User: A tyrosine on one of the target's helices has binder side chains gathered all around it. The target is a DUF4258 domain-containing protein from Cyanophyceae, and the binder is a 69-residue minibinder.

Target: MRVETQFLTPTEIGRELEKLTSKKMSGMQVNRILQEIKLQRKVANVWEPTILGRGLSIILPYTGKNNYSGFQVKWSTDVIGLIKYHIESDA

Starting design: HEKFETYVFLLKIKDKKGRSVQVTFTNDIKASKGARKEAESLGKERKDHFKKLFGDKVTIEMFKLPANQ

This is the structural model for those sequences.
């Protein structure tokens, strides 16, 4: 059923949205929309989830040689529907 | 070292035209005497936020997952 949740990068979410809407959607545009609906914010030129968005995201360590070098944010596929709902509501 | 309790929130938004979306939030909250109250407050905050954002009917259900996995 819907027990398993897949997490995607903003770029991957944009690709899924393009399939659904027939409009190009970049990862940058996805990040801007996530900010507009208050699920993330930009801090020191890095995107981070807000408290509202942490339940829809995971933060994965980026593994480099020998040591971790940073983190990346991925978003639940449920975000795709939420973004689409937001875009359509503005129309 | 630290223990967490996992809470799942099932949020539904429905407009007057019959359009709907369902979103599942999952949060790990540090285990404590106040963890459930913190989770309930977070659920209310999300419900209020999306109601304000879209102006549509929003419902939310919360439940705690079993800890011993």

How do they fit together?

Reply: Every structure and every change in binding described here is computed, with nothing measured. That tyrosine is the target's Tyr85. The binder's Ile13, Arg19, Val21 and Phe54 rest against it, and its Asp56 hydrogen-bonds to it. The binder's second strand makes backbone hydrogen bonds to the target's Gly55 and Asp78, while its helix covers the target's Ile37, Leu52 and Leu82.

User: What does F54Y do?

Reply: The calculation strongly favors it. On the binder's helix, Phe54 lies against the target's Leu82, Tyr85, His86 and Ser89. Tyrosine gives up Leu82, keeps the rest and adds a hydrogen bond to His86. Elsewhere, binder Asp15 gains a backbone hydrogen bond to Tyr85, and binder Phe50 meets the target's Ile37. A ring with a polar tip probably suits this partly polar spot. This mutant becomes the best design so far.

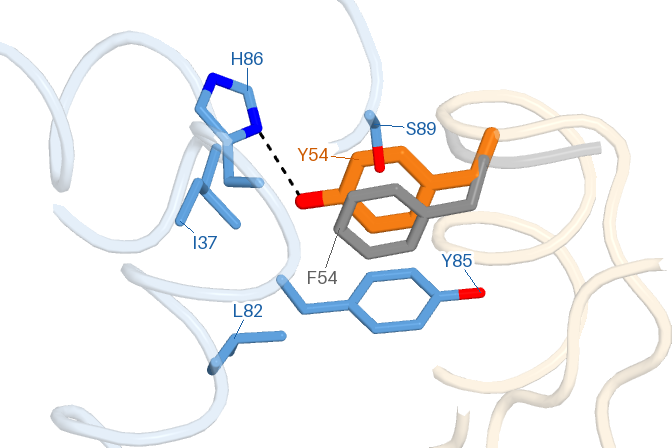
F54Y, with the old side chain in gray, the new one in orange, and the target's Ile37, Leu82, Tyr85, His86 and Ser89 in blue. These views use one predicted model apiece and draw its polar contacts as dashes; some don't hold up in repeat predictions, and the text doesn't count them.

User: What about adding H49T?

Reply: It is disfavored. The helix residue His49 hydrogen-bonds to the backbone of the target's Ile37 and leans on Lys38 and Leu52. Threonine still touches the latter pair but loses the bond, probably for lack of reach. Binder Asp15 also loses its bond to the target's Tyr85. His49 stays.

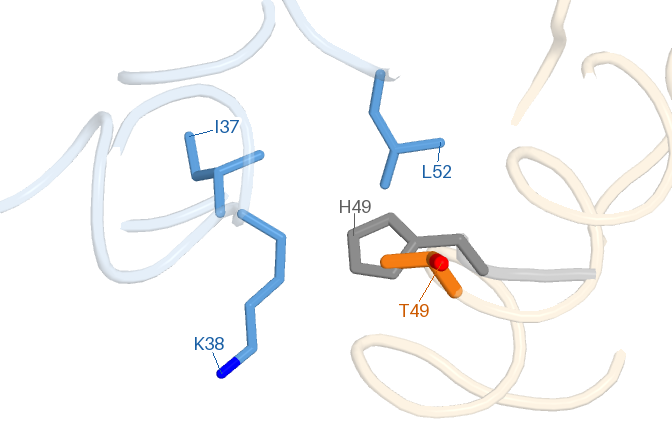
H49T beside the target's Ile37, Lys38 and Leu52.

User: And I13V, on the first strand?

Reply: The calculation disfavors this mutant. Both side chains touch the target's Tyr85, so the contacts alone don't explain it. Valine is a carbon smaller and may cover the ring less well.

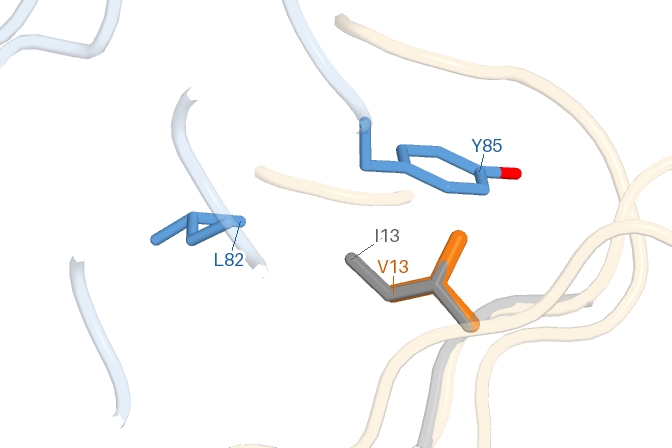
I13V with the target's Leu82 and Tyr85.

User: How does R19K fare?

Reply: Predicted binding is about the same, so arginine stays. From the second strand, Arg19 lies against the target's Tyr85 and Glu88, forms a salt bridge with Glu88, and hydrogen-bonds to Ser89 and the Tyr85 backbone. Lysine retains only the Tyr85 packing and the salt bridge, which suggests those hydrogen bonds add little.

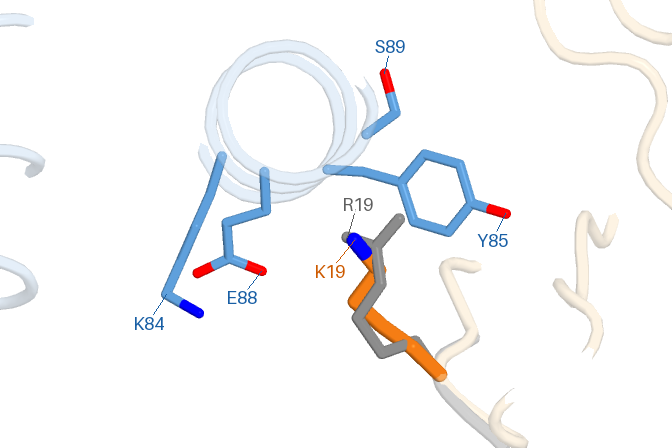
R19K among the target's Lys84, Tyr85, Glu88 and Ser89.

User: What happens with L42Y?

Reply: It is heavily disfavored. Leu42, on the binder's helix, only grazes the target's Ile51. The mutant cannot be placed reliably on the target, so its contacts are unknown. The ring may be too bulky for the interface or for the binder's own fold.

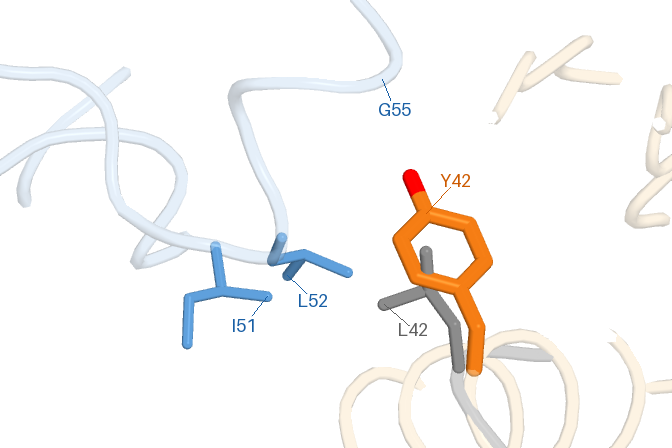
L42Y near the target's Ile51, Leu52 and Gly55.

User: And D15I?

Reply: This one is disfavored too. On the first strand, isoleucine packs against the target's Tyr85 in place of Asp15's backbone hydrogen bond. Binder Val23 gains contact with the target's Asp78, but binder Arg19 loses its packing against Tyr85 and Glu88 and its bond to the Tyr85 backbone. The cost may come from unsettling that neighbor.

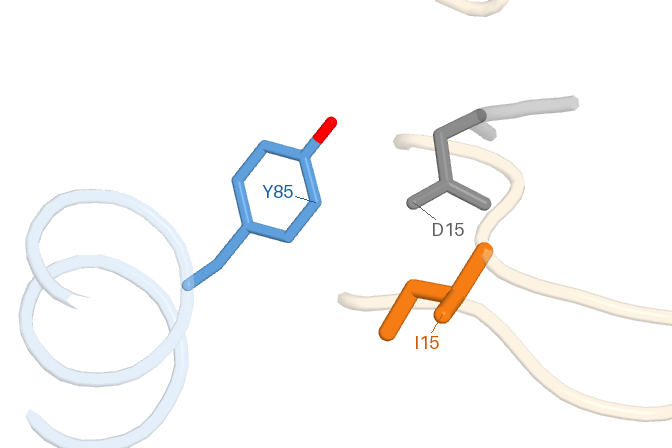
D15I and the target's Tyr85, with the old binder laid onto the new pose.

User: What does R19M give?

Reply: A mutant the calculation disfavors. Methionine touches the target's Glu88 but loses the salt bridge, the hydrogen bonds and the Tyr85 contact, while binder Tyr54 parts from the target's Ser89. Since lysine is tolerated, the likely need is a long, positive side chain that lies along Tyr85 and pairs with Glu88.

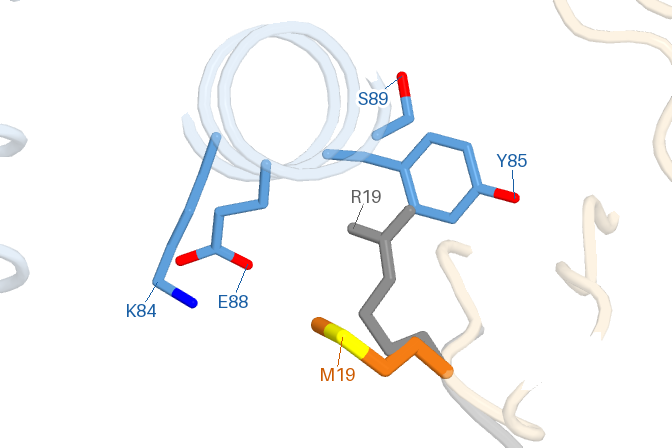
R19M among the target's Lys84, Tyr85, Glu88 and Ser89.

User: How about L53M, on the helix?

Reply: It makes no real difference, and leucine is kept. Either residue rests on the target's Ile37, so a nonpolar side chain of about this size seems sufficient.

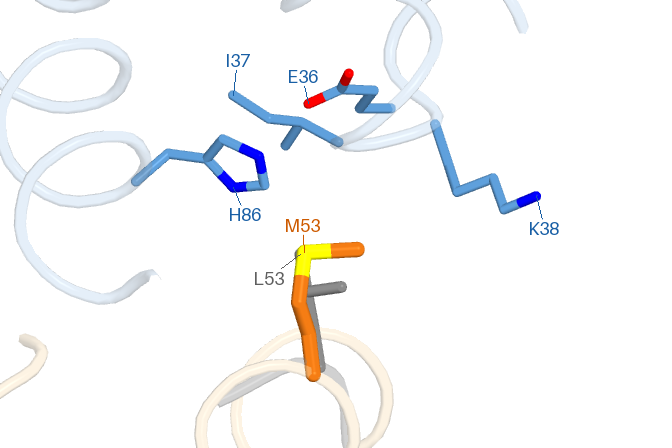
L53M with the target's Glu36, Ile37, Lys38 and His86.

User: And T24N?

Reply: The calculation is indifferent. This second-strand position bonds to the target's Asp78 through its backbone, which asparagine does just as threonine does. Thr24 remains.

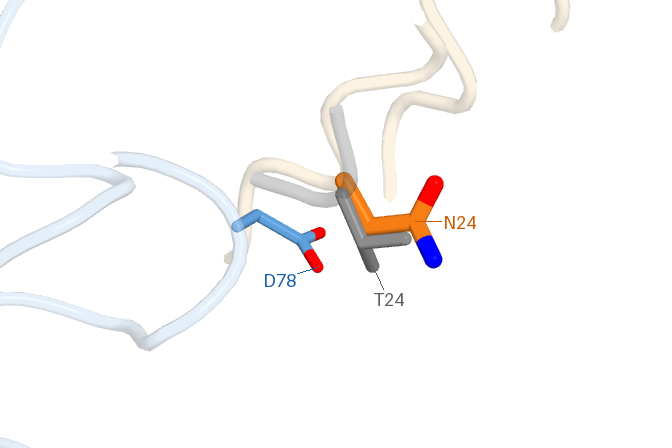
T24N beside the target's Asp78.

User: What about F25E, next door?

Reply: It is strongly disfavored. Binder Phe25 covers Gly55 and Leu56 in a target loop. With glutamate there is no dependable model of the complex, so new contacts can't be described. Placing a charge against that nonpolar patch is plausibly costly.

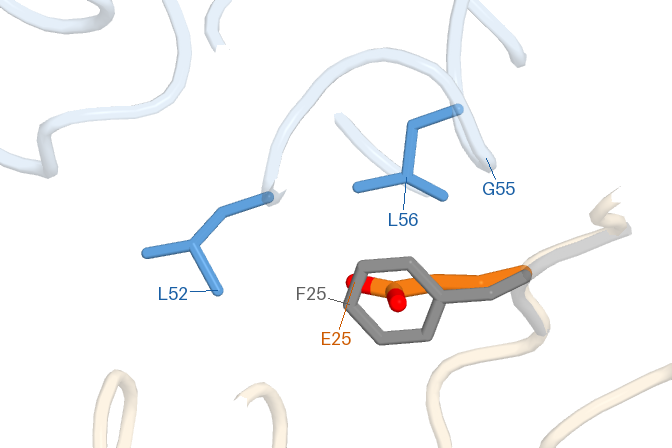
F25E laid onto the earlier design's pose, with the target's Leu52, Gly55 and Leu56.

User: And F25V?

Reply: Valine is disfavored as well, though less severely. It still touches the target's Gly55 and Leu56, but presumably covers less of them than a ring does. Together, these mutants suggest that both nonpolar character and size matter, and Phe25 stays.

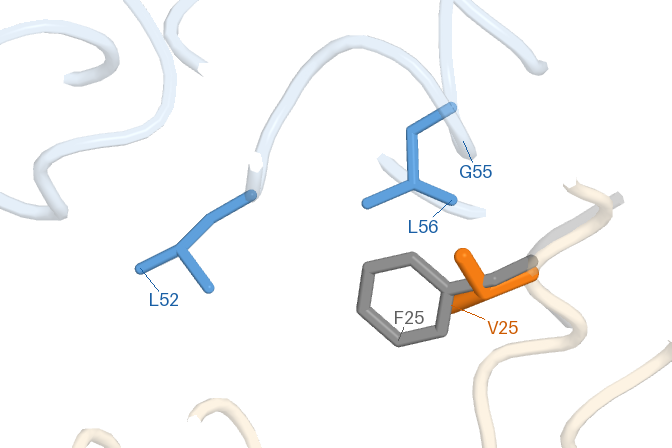
F25V with the target's Leu52, Gly55 and Leu56.

User: How does L65D come out?

Reply: About level, so it is not carried forward. This binder loop position only brushes the target's Arg2 with either residue, and aspartate forms no salt bridge. Binder Asp15 loses its bond to the target's Tyr85 at no evident cost, so that loss alone probably doesn't explain H49T or D15I.

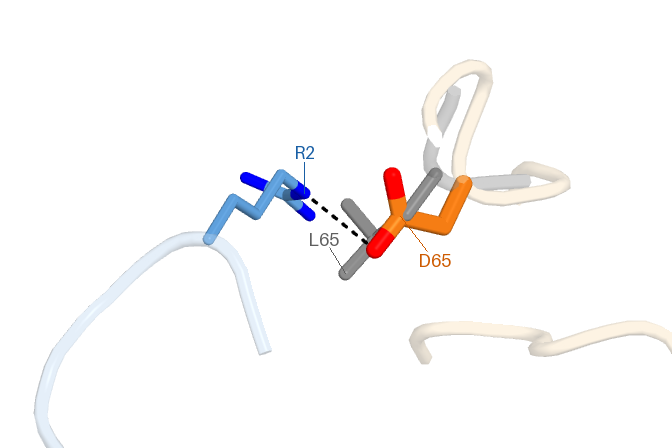
L65D near the target's Arg2.

User: What does K14R do?

Reply: It leaves predicted binding essentially unchanged. Lysine and arginine at this first-strand position both make only glancing contact with the target's Tyr85, and the charge is the same. Lys14 is retained.

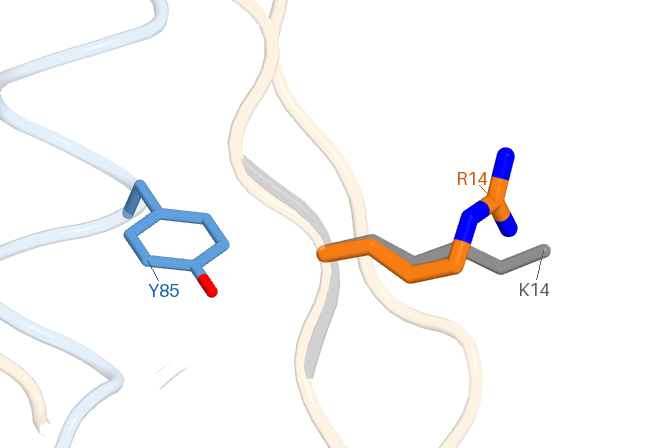
K14R near the target's Tyr85.

User: And R46I?

Reply: The calculation favors it. On the helix, Arg46 hydrogen-bonds to the backbone of the target's Leu52, whereas isoleucine merely skims that residue. However, binder Leu42 now settles against the target's Ile51. Better nonpolar packing along this loop may outweigh the lost bond. R46I joins F54Y in the best design so far.

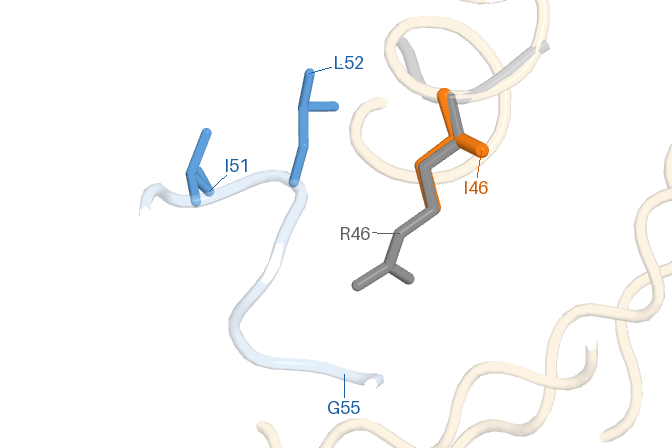
R46I with the target's Ile51, Leu52 and Gly55.

User: What about V21W on that design?

Reply: It is disfavored by a wide margin. Val21, on the second strand, fits against the target's Gly81, Leu82 and Tyr85, and tryptophan loses Leu82. Binder Val58 gains contact with Tyr85, but binder Ile13 and Arg19 stop packing there. Arg19 also stops packing on the target's Glu88 and ends up near the like charge of its Lys84. The large ring seems to crowd a snug site.

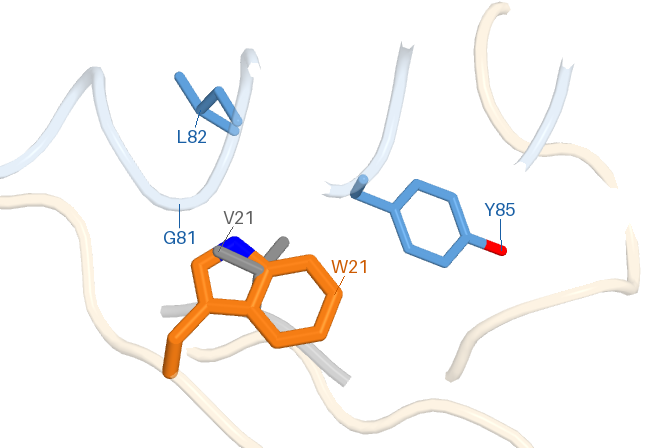
V21W against the target's Gly81, Leu82 and Tyr85.

User: How does T24K fare?

Reply: It is neither favored nor disfavored, and threonine stays. The backbone hydrogen bond to the target's Asp78 persists, as with asparagine, again suggesting that the side chain matters little.

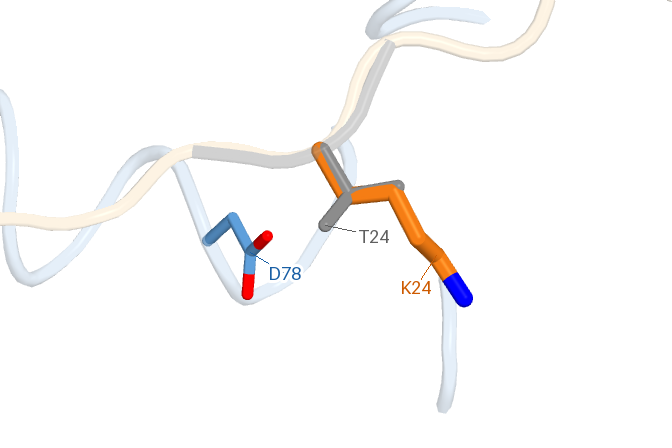
T24K beside the target's Asp78.

User: And I46S?

Reply: The calculation strongly disfavors it. Serine, like isoleucine, hardly reaches the target's Leu52, but binder Leu42 no longer packs against the target's Ile51. Of the residues tried at position 46, only isoleucine comes with that contact. Serine also lacks the carbon bulk of isoleucine or arginine and is a poorer helix former, which may add to the penalty.

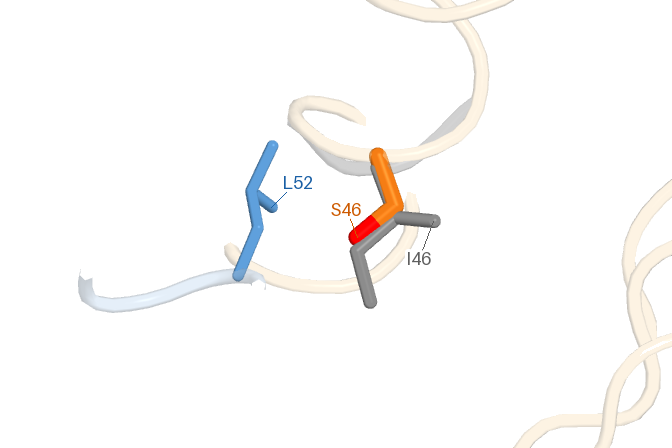
I46S near the target's Leu52.

User: Which design is best overall?

Reply: The one carrying F54Y and R46I. It is strongly favored over the start, and its interface is predicted with confidence.

Final design: HEKFETYVFLLKIKDKKGRSVQVTFTNDIKASKGARKEAESLGKEIKDHFKKLYGDKVTIEMFKLPANQ

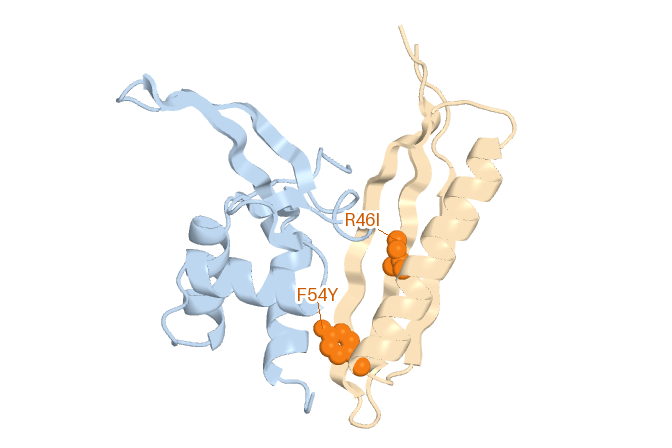
The whole final complex, with the target in pale blue, the binder in pale orange, and the F54Y and R46I side chains as orange spheres.

User: What does this target want from a binder?

Reply: The predictions favor a close fit around the target's Tyr85. On the binder, that means isoleucine at 13, a compact valine at 21, arginine or lysine at 19 to pair with the target's Glu88, and tyrosine at 54 to bond with its His86.

Along the target's loop from Ile51 to Leu56, they favor nonpolar binder residues: a ring at 25, leucine at 42 and isoleucine at 46. The target's Ile37 is best met by binder His49 bonding to its backbone, with leucine or methionine at 53 alongside. Binder positions 24 and 26 supply backbone hydrogen bonds, and the side chains at 14, 24 and 65 tolerate the mutations tried.

The predictions argue against bulky rings at 21 or 42, a negative charge at 25, serine at 46, isoleucine at 15, removing the charge at 19, and smaller side chains at 13, 25 or 49.